Designing a minibinder for a bacterial putative acetyltransferase

The target, a putative acetyltransferase from bacteria, has this sequence: MKQINIREAQPNEYKALGQLMLRVFSSLEGFPSRAEHPTYYALLDNVGKLNEKVSTEILVARSTDNELLGGVVFVGNMQDYSSKGVTTTIQNASGIRLLVVSLAARGQGVGKALTEACLQRARGLGSQQMILHTTQAMKVAWGMYERMGFARLPSLDFRQGDLMVYGFYLDL

The starting binder, 84 residues long, is: SLTAAEAIEEGKRALAQILRENPEIAAKFGLSPAFVLNMTPKQFRKLIALMFRLHREDPELARSPSFRAAIRRLAPYKDRVLGR

In silico complex, binder last:
Amino acid sequence: MKQINIREAQPNEYKALGQLMLRVFSSLEGFPSRAEHPTYYALLDNVGKLNEKVSTEILVARSTDNELLGGVVFVGNMQDYSSKGVTTTIQNASGIRLLVVSLAARGQGVGKALTEACLQRARGLGSQQMILHTTQAMKVAWGMYERMGFARLPSLDFRQGDLMVYGFYLDL
Amino acid sequence: SLTAAEAIEEGKRALAQILRENPEIAAKFGLSPAFVLNMTPKQFRKLIALMFRLHREDPELARSPSFRAAIRRLAPYKDRVLGR
Repeated sequence: MKQINIREAQPNEYKALGQLMLRVFSSLEGFPSRAEHPTYYALLDNVGKLNEKVSTEILVARSTDNELLGGVVFVGNMQDYSSKGVTTTIQNASGIRLLVVSLAARGQGVGKALTEACLQRARGLGSQQMILHTTQAMKVAWGMYERMGFARLPSLDFRQGDLMVYGFYLDL
Repeated sequence: SLTAAEAIEEGKRALAQILRENPEIAAKFGLSPAFVLNMTPKQFRKLIALMFRLHREDPELARSPSFRAAIRRLAPYKDRVLGR
């Protein structure tokens, strides 16, 4: 079994991770373009800025050959999950944002390993739930979350332009 | 003298007590005493950095007697927690 090394990203890895997110997300059928959602793409252009949030940790998955396999943003306190919205008031919960797996690394359990690393961190903080959002454009991630036991939480759904963004939770 | 690890643990205990005494500070930062006690060293360093930055840069918090008292109680730990 090939070993997946998951750890916190170093600052010199932020640009590569953001570019991976840009490549993978923008390639998804139905995902908005930069012209349609410029602030979202600006976030991906500077993903390291999320590390300024107190409870946030940016994680990378590396192969034994030090190849970047994927990444994720762990949010320990939902106040740090977004700049606004109902999610910032959820008590005793952690969040997952921006899970990405490189196309070449698909099918090797990288997404599950990154998600499990977030679950471990949430349990360490004493969080009672893990919260995340995804879209139908991210079919692989959606299926993986359901298999891991995440359930729909429709009260957290919102629209981002013409895109529906769907809320999920897992009890910890 | 305190090591960095000891300063982090003592600072967490001090801040947890400050939050118990000052619910408005707890609400402002979205924190509970338990959450602070469970923070990683890196998360706690970021929180201390934020609180002292707001003391310098946010006029409303800088004038708050309870926030100023909190900053004074955390000051002994600041440099060791931040690695300075």

The site spans the target's loop residues K53, V54, S55, G76 and N77, strand residues E8, T56 and E57, and helical residues N51, Q79 and L125. Every structure and binding outcome here comes from computation, not from experiment. Mutations are always in the binder, and each candidate is built from, and compared with, the best design so far.

Q: What do K42->Y and K46->R do in helix 4?

A: The pair is predicted to be very harmful. In the starting design, K42 forms a salt bridge with the target's E8, while K46 hydrogen-bonds to the backbone of target residues N51, K53 and T56. Tyrosine gives up the charge, and arginine's broad tip may fit those backbone groups poorly. The candidate has no reliable modelled placement, so these explanations are inferences.

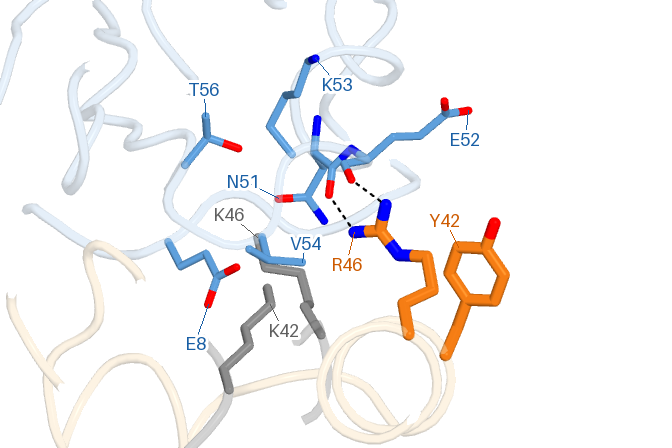
K46->R and K42->Y near target residues E8, N51, K53 and T56, with old side chains gray, new ones orange and the target blue. Each close-up shows one of several predicted models, with close polar atoms joined by dashes; some don't hold up in repeat predictions, and the text doesn't count them.

Q: How about T40->F in a loop, with K42->E and Q43->R in helix 4?

A: This candidate is predicted to bind far more weakly. T40 originally grazes the target's E57, and Q43 hydrogen-bonds to the backbone of its S55. No trustworthy complex emerges, but a glutamate at position 42 would plausibly repel the target's E8.

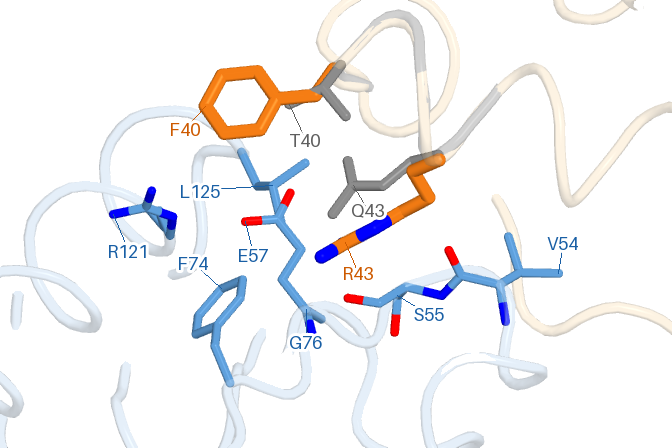
Q43->R and T40->F, overlaid on the earlier pose, near target residues S55, E57 and L125.

Q: What follows from F29->H in helix 2 and N38->V in helix 3?

A: Much weaker binding is predicted. Beforehand, F29 only brushes the target's N77 and Q79, and N38 rests against its L125. The new binding arrangement is uncertain, and the modest original contacts do not explain the drop.

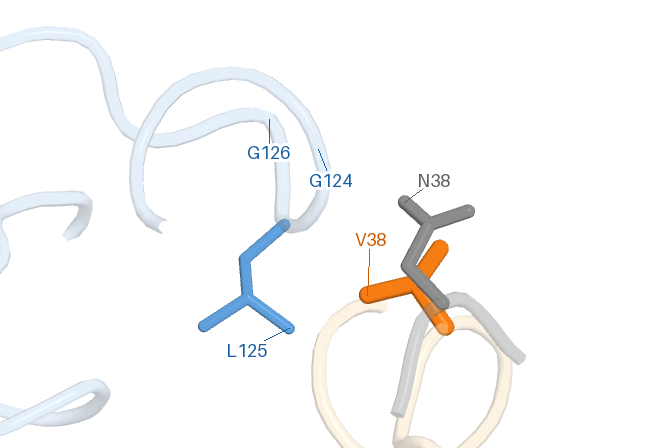
N38->V beside target residues G124, L125 and G126.

Q: What about N38->R in helix 3 with Q43->M in helix 4?

A: The candidate is predicted to bind more tightly and becomes the best design so far. R38 keeps the contact with the target's L125, reaches G126 and hydrogen-bonds to the backbone of G124. M43 gives up glutamine's hydrogen bond but lies against target residues S55, E57 and L125. Both longer side chains seem to cover more surface, though their contributions cannot be separated.

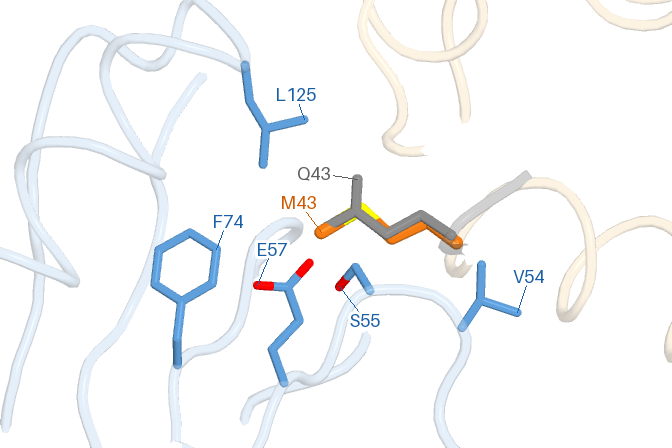
Q43->M among target residues V54, S55, E57, F74 and L125.

Q: Do S1->G and S64->N in loops, plus A14->V in helix 1, matter?

A: They are predicted to be harmless, leaving things about the same. None of these positions touches the target consistently, before or after. The mutations are not kept.

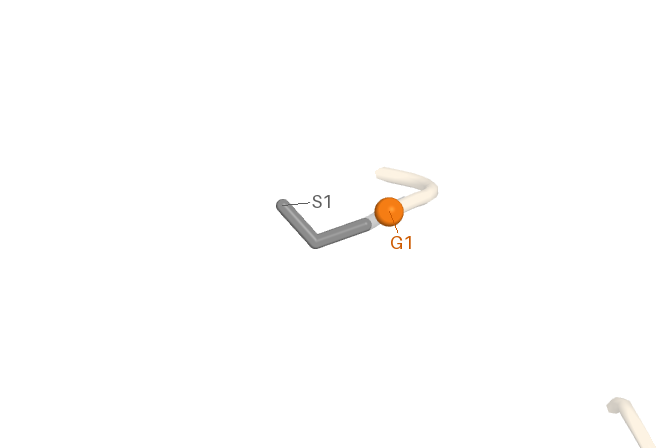
S1->G, with no target residue near enough to draw.

Q: What happens with F29->W in helix 2, G30->L in the following loop and F35->L in helix 3?

A: Together they are predicted to be harmful. W29 stays peripheral. L30 gains contact with the target's Q79 and T89 and keeps glycine's backbone hydrogen bond to N77, but loses the one to Q79. L35 still meets the target's N77 and L125 but not G76, suggesting that leucine fills this space less well than phenylalanine.

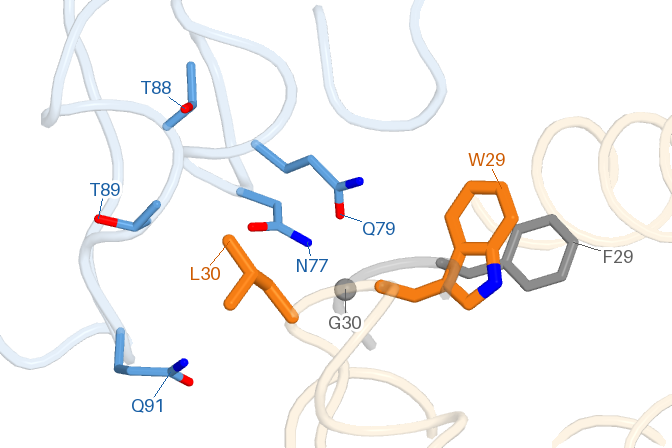
G30->L and F29->W near target residues N77, Q79 and T89.

Q: How does loop mutation T40->R fare with M43->H in helix 4?

A: The predicted harm is large. R40 turns a slight contact into salt bridges with the target's E8 and E57, and H43 hydrogen-bonds to the backbone of T56. However, position 43 no longer reaches the target's L125, and binder residues G30, R38 and K46 lose hydrogen bonds to Q79, G124 and K53, respectively. The new polar contacts may come at the expense of the overall fit.

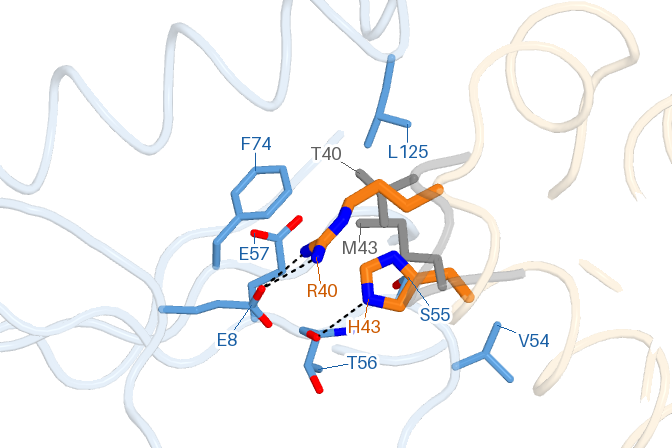
M43->H and T40->R near target residues E8, T56, E57 and L125.

Q: And K28->A in helix 2 with K46->S in helix 4?

A: This pair is predicted to bind more weakly. Position 28 loses a faint contact with the target's Q79. S46 still touches the target's V54, but seems too short for lysine's hydrogen bonds to N51, K53, V54 and T56. R38 also loses its bond to the target's G124, and new bonds from binder residues F29, T40 and K42 apparently do not compensate.

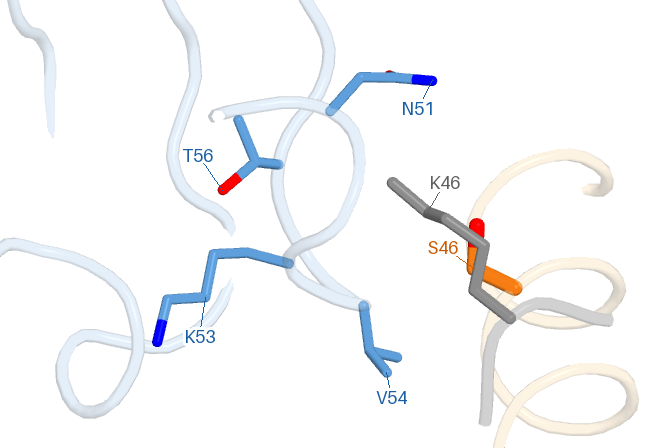
K46->S facing target residues N51, K53, V54 and T56.

Q: What comes of Q17->E in helix 1, L31->F in a loop and L47->Y in helix 4?

A: The combination is predicted to be helpful, and all three mutations join R38 and M43 in the best design so far. Where L31 only skims the target's N77, F31 settles against V54, S55, N77 and Q79, and its backbone hydrogen-bonds to Q79. Y47 keeps leucine's contact with the target's V54, and position 17 stays off the interface.

Elsewhere, F29 gains a backbone bond to the target's Q79 and F35 reaches S55, while G30 loses its bonds and R38 its bond to G124. The ring at position 31 is the likeliest source of the gain, though it is not tested alone.

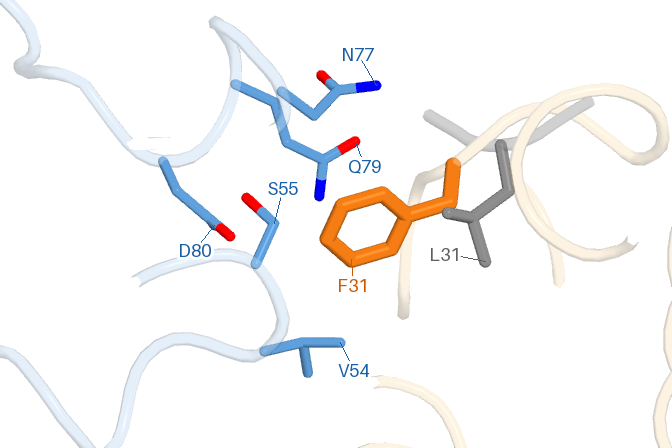
L31->F among target residues V54, S55, N77, Q79 and D80.

Q: What is the effect of F29->L in helix 2, M39->Y in a loop and M43->Q in helix 4?

A: Binding is predicted to be far weaker. Before the change, F29 bonds to the target's Q79 through its backbone, M39 lightly touches V54 and L125, and M43 spans V54, S55, E57 and L125. With no dependable complex to inspect, the loss of methionine's nonpolar coverage at 43 is only one possible cause.

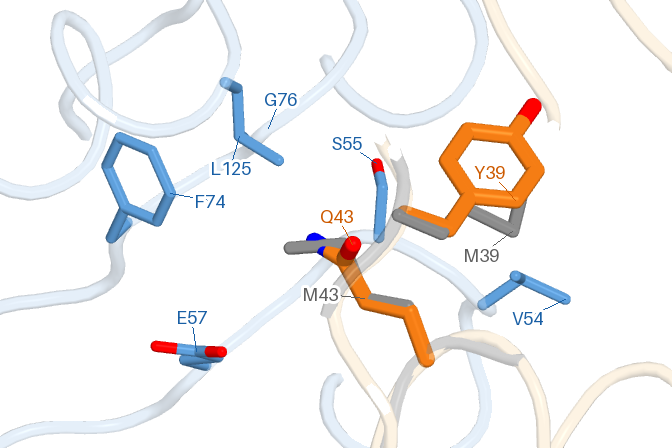
M43->Q and M39->Y, overlaid on the earlier pose, near target residues V54, S55, E57 and L125.

Q: What if helix 3 takes F35->Y and R38->F?

A: These are predicted to be very harmful. F35 lies against target residues S55, G76, N77 and L125, where an added hydroxyl might not fit. Phenylalanine at 38 cannot replace arginine's side-chain hydrogen bonding, which by now goes to the backbone of the target's L125. The candidate's position on the target is unresolved.

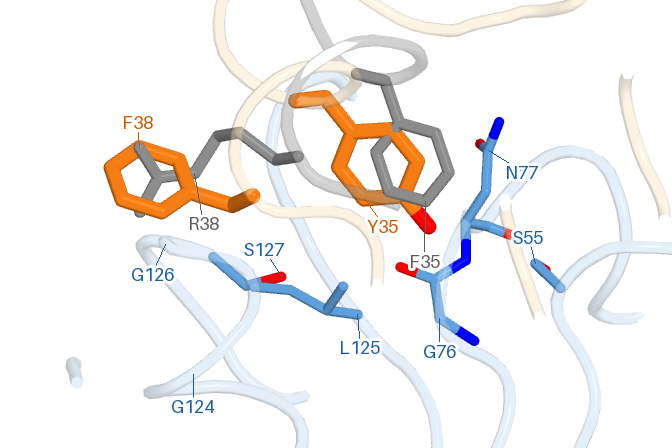
F35->Y and R38->F near target residues G76, N77, L125 and G126.

Q: And if R38->F is paired with loop mutation G30->W?

A: The candidate is predicted to bind much more weakly. W30 leans on the target's Q79, which glycine only brushes, but F31 loses its own packing there, perhaps crowded out. F38 still touches the target's L125, without arginine's hydrogen bond.

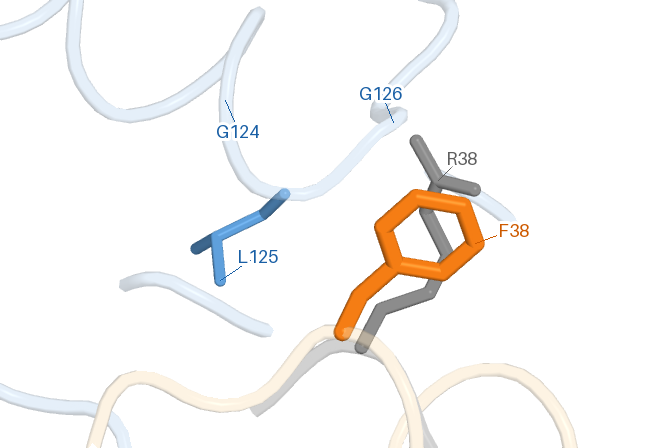
R38->F next to target residues G124, L125 and G126.

Q: What do loop mutation F31->L, R38->N in helix 3 and K78->R in helix 6 do?

A: A large loss of binding is predicted. Position 31 shrinks from broad contact to a light touch on the target's N77, and N38 meets L125 without a hydrogen bond. Position 78 stays clear of the target. Backbone bonds from binder residues 27 to 29 rearrange, while F35 loses contact with the target's S55 and K42 its packing against E8. This fits a role for both F31 and R38.

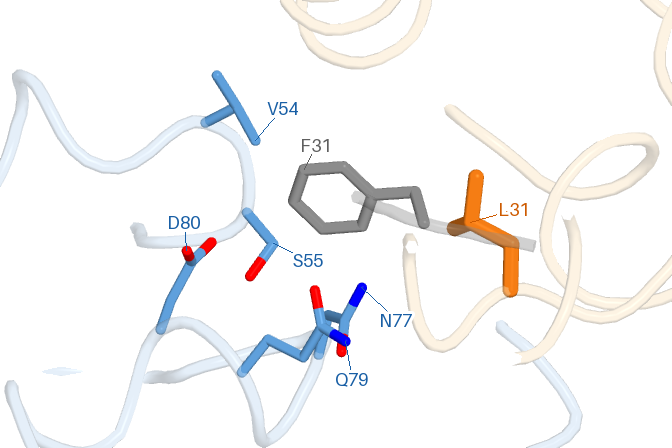
F31->L near target residues V54, S55, N77 and Q79.

Q: How does F31->L fare alongside K46->E in helix 4?

A: This is predicted to be very harmful. It removes the ring covering the target's V54, S55, N77 and Q79, and puts a negative charge where lysine donates hydrogen bonds to the target's backbone. Repulsion from backbone oxygens is plausible, but no credible complex is available to show it.

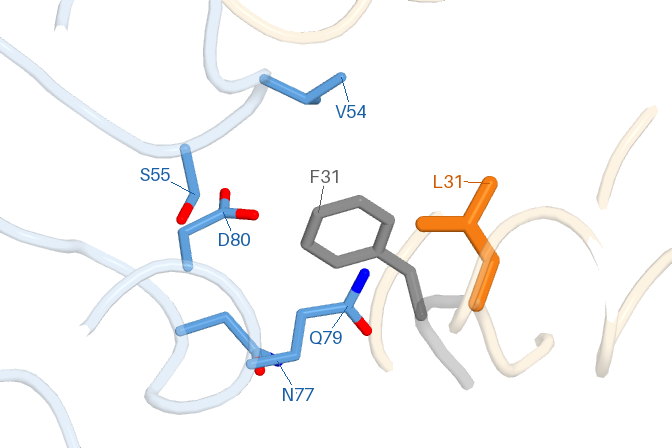
F31->L, overlaid on the earlier pose, near target residues V54, S55, N77 and Q79.

Q: What about R38->K in helix 3 and K46->H in helix 4?

A: The pair is predicted to bind far more weakly, and its placement is uncertain. Lysine lacks the broad hydrogen-bonding tip that R38 offers the target's L125 backbone. Histidine is shorter than lysine and mostly uncharged, so it may miss the target's N51, K53 and T56.

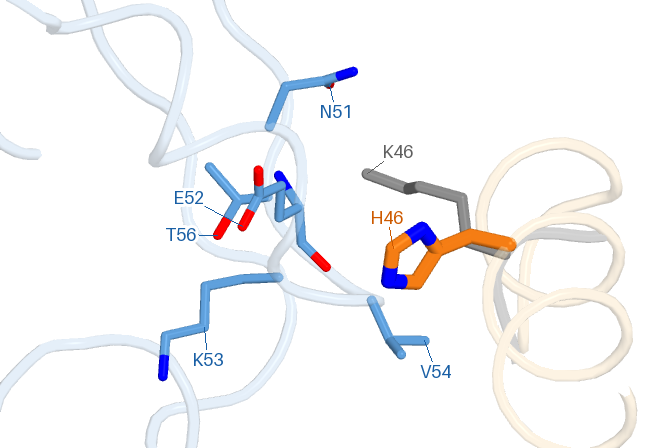
K46->H, overlaid on the earlier pose, near target residues N51, K53, V54 and T56.

The best design overall carries Q17->E, L31->F, N38->R, Q43->M and L47->Y. It has a confidently modelled interface and is predicted to bind far more tightly than the start. Its sequence is: SLTAAEAIEEGKRALAEILRENPEIAAKFGFSPAFVLRMTPKMFRKYIALMFRLHREDPELARSPSFRAAIRRLAPYKDRVLGR

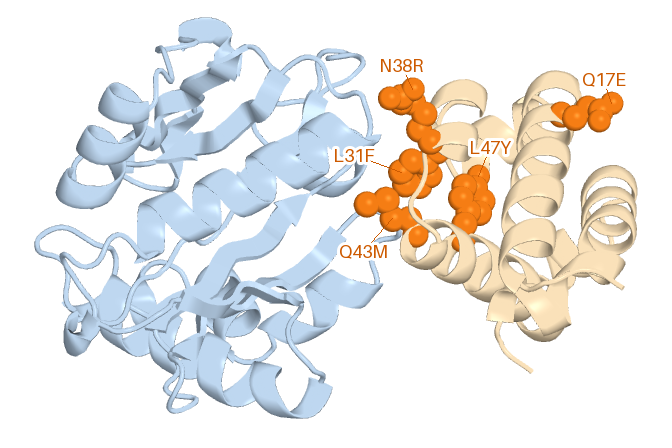
The final complex, with the target pale blue, the binder pale orange and side chains that differ from the start as orange spheres.

For this target, the predictions favor phenylalanines at binder positions 31 and 35 and a flexible, nonpolar methionine at 43, together covering the target's surface around V54, S55, N77 and L125. Leucine or tyrosine at 47 can rest against the target's V54. They also favor K42 opposite the target's E8, K46 reaching the backbone from N51 to T56, and R38 reaching the backbone near L125, while binder residues 29 and 31 offer their own backbone to Q79.

The predictions argue against acidic residues at 42 or 46, bulk at 30, polar replacements at 43, and swapping R38 or K46 even for another basic residue. Since every candidate combines mutations, these preferences are inferred from groups of changes.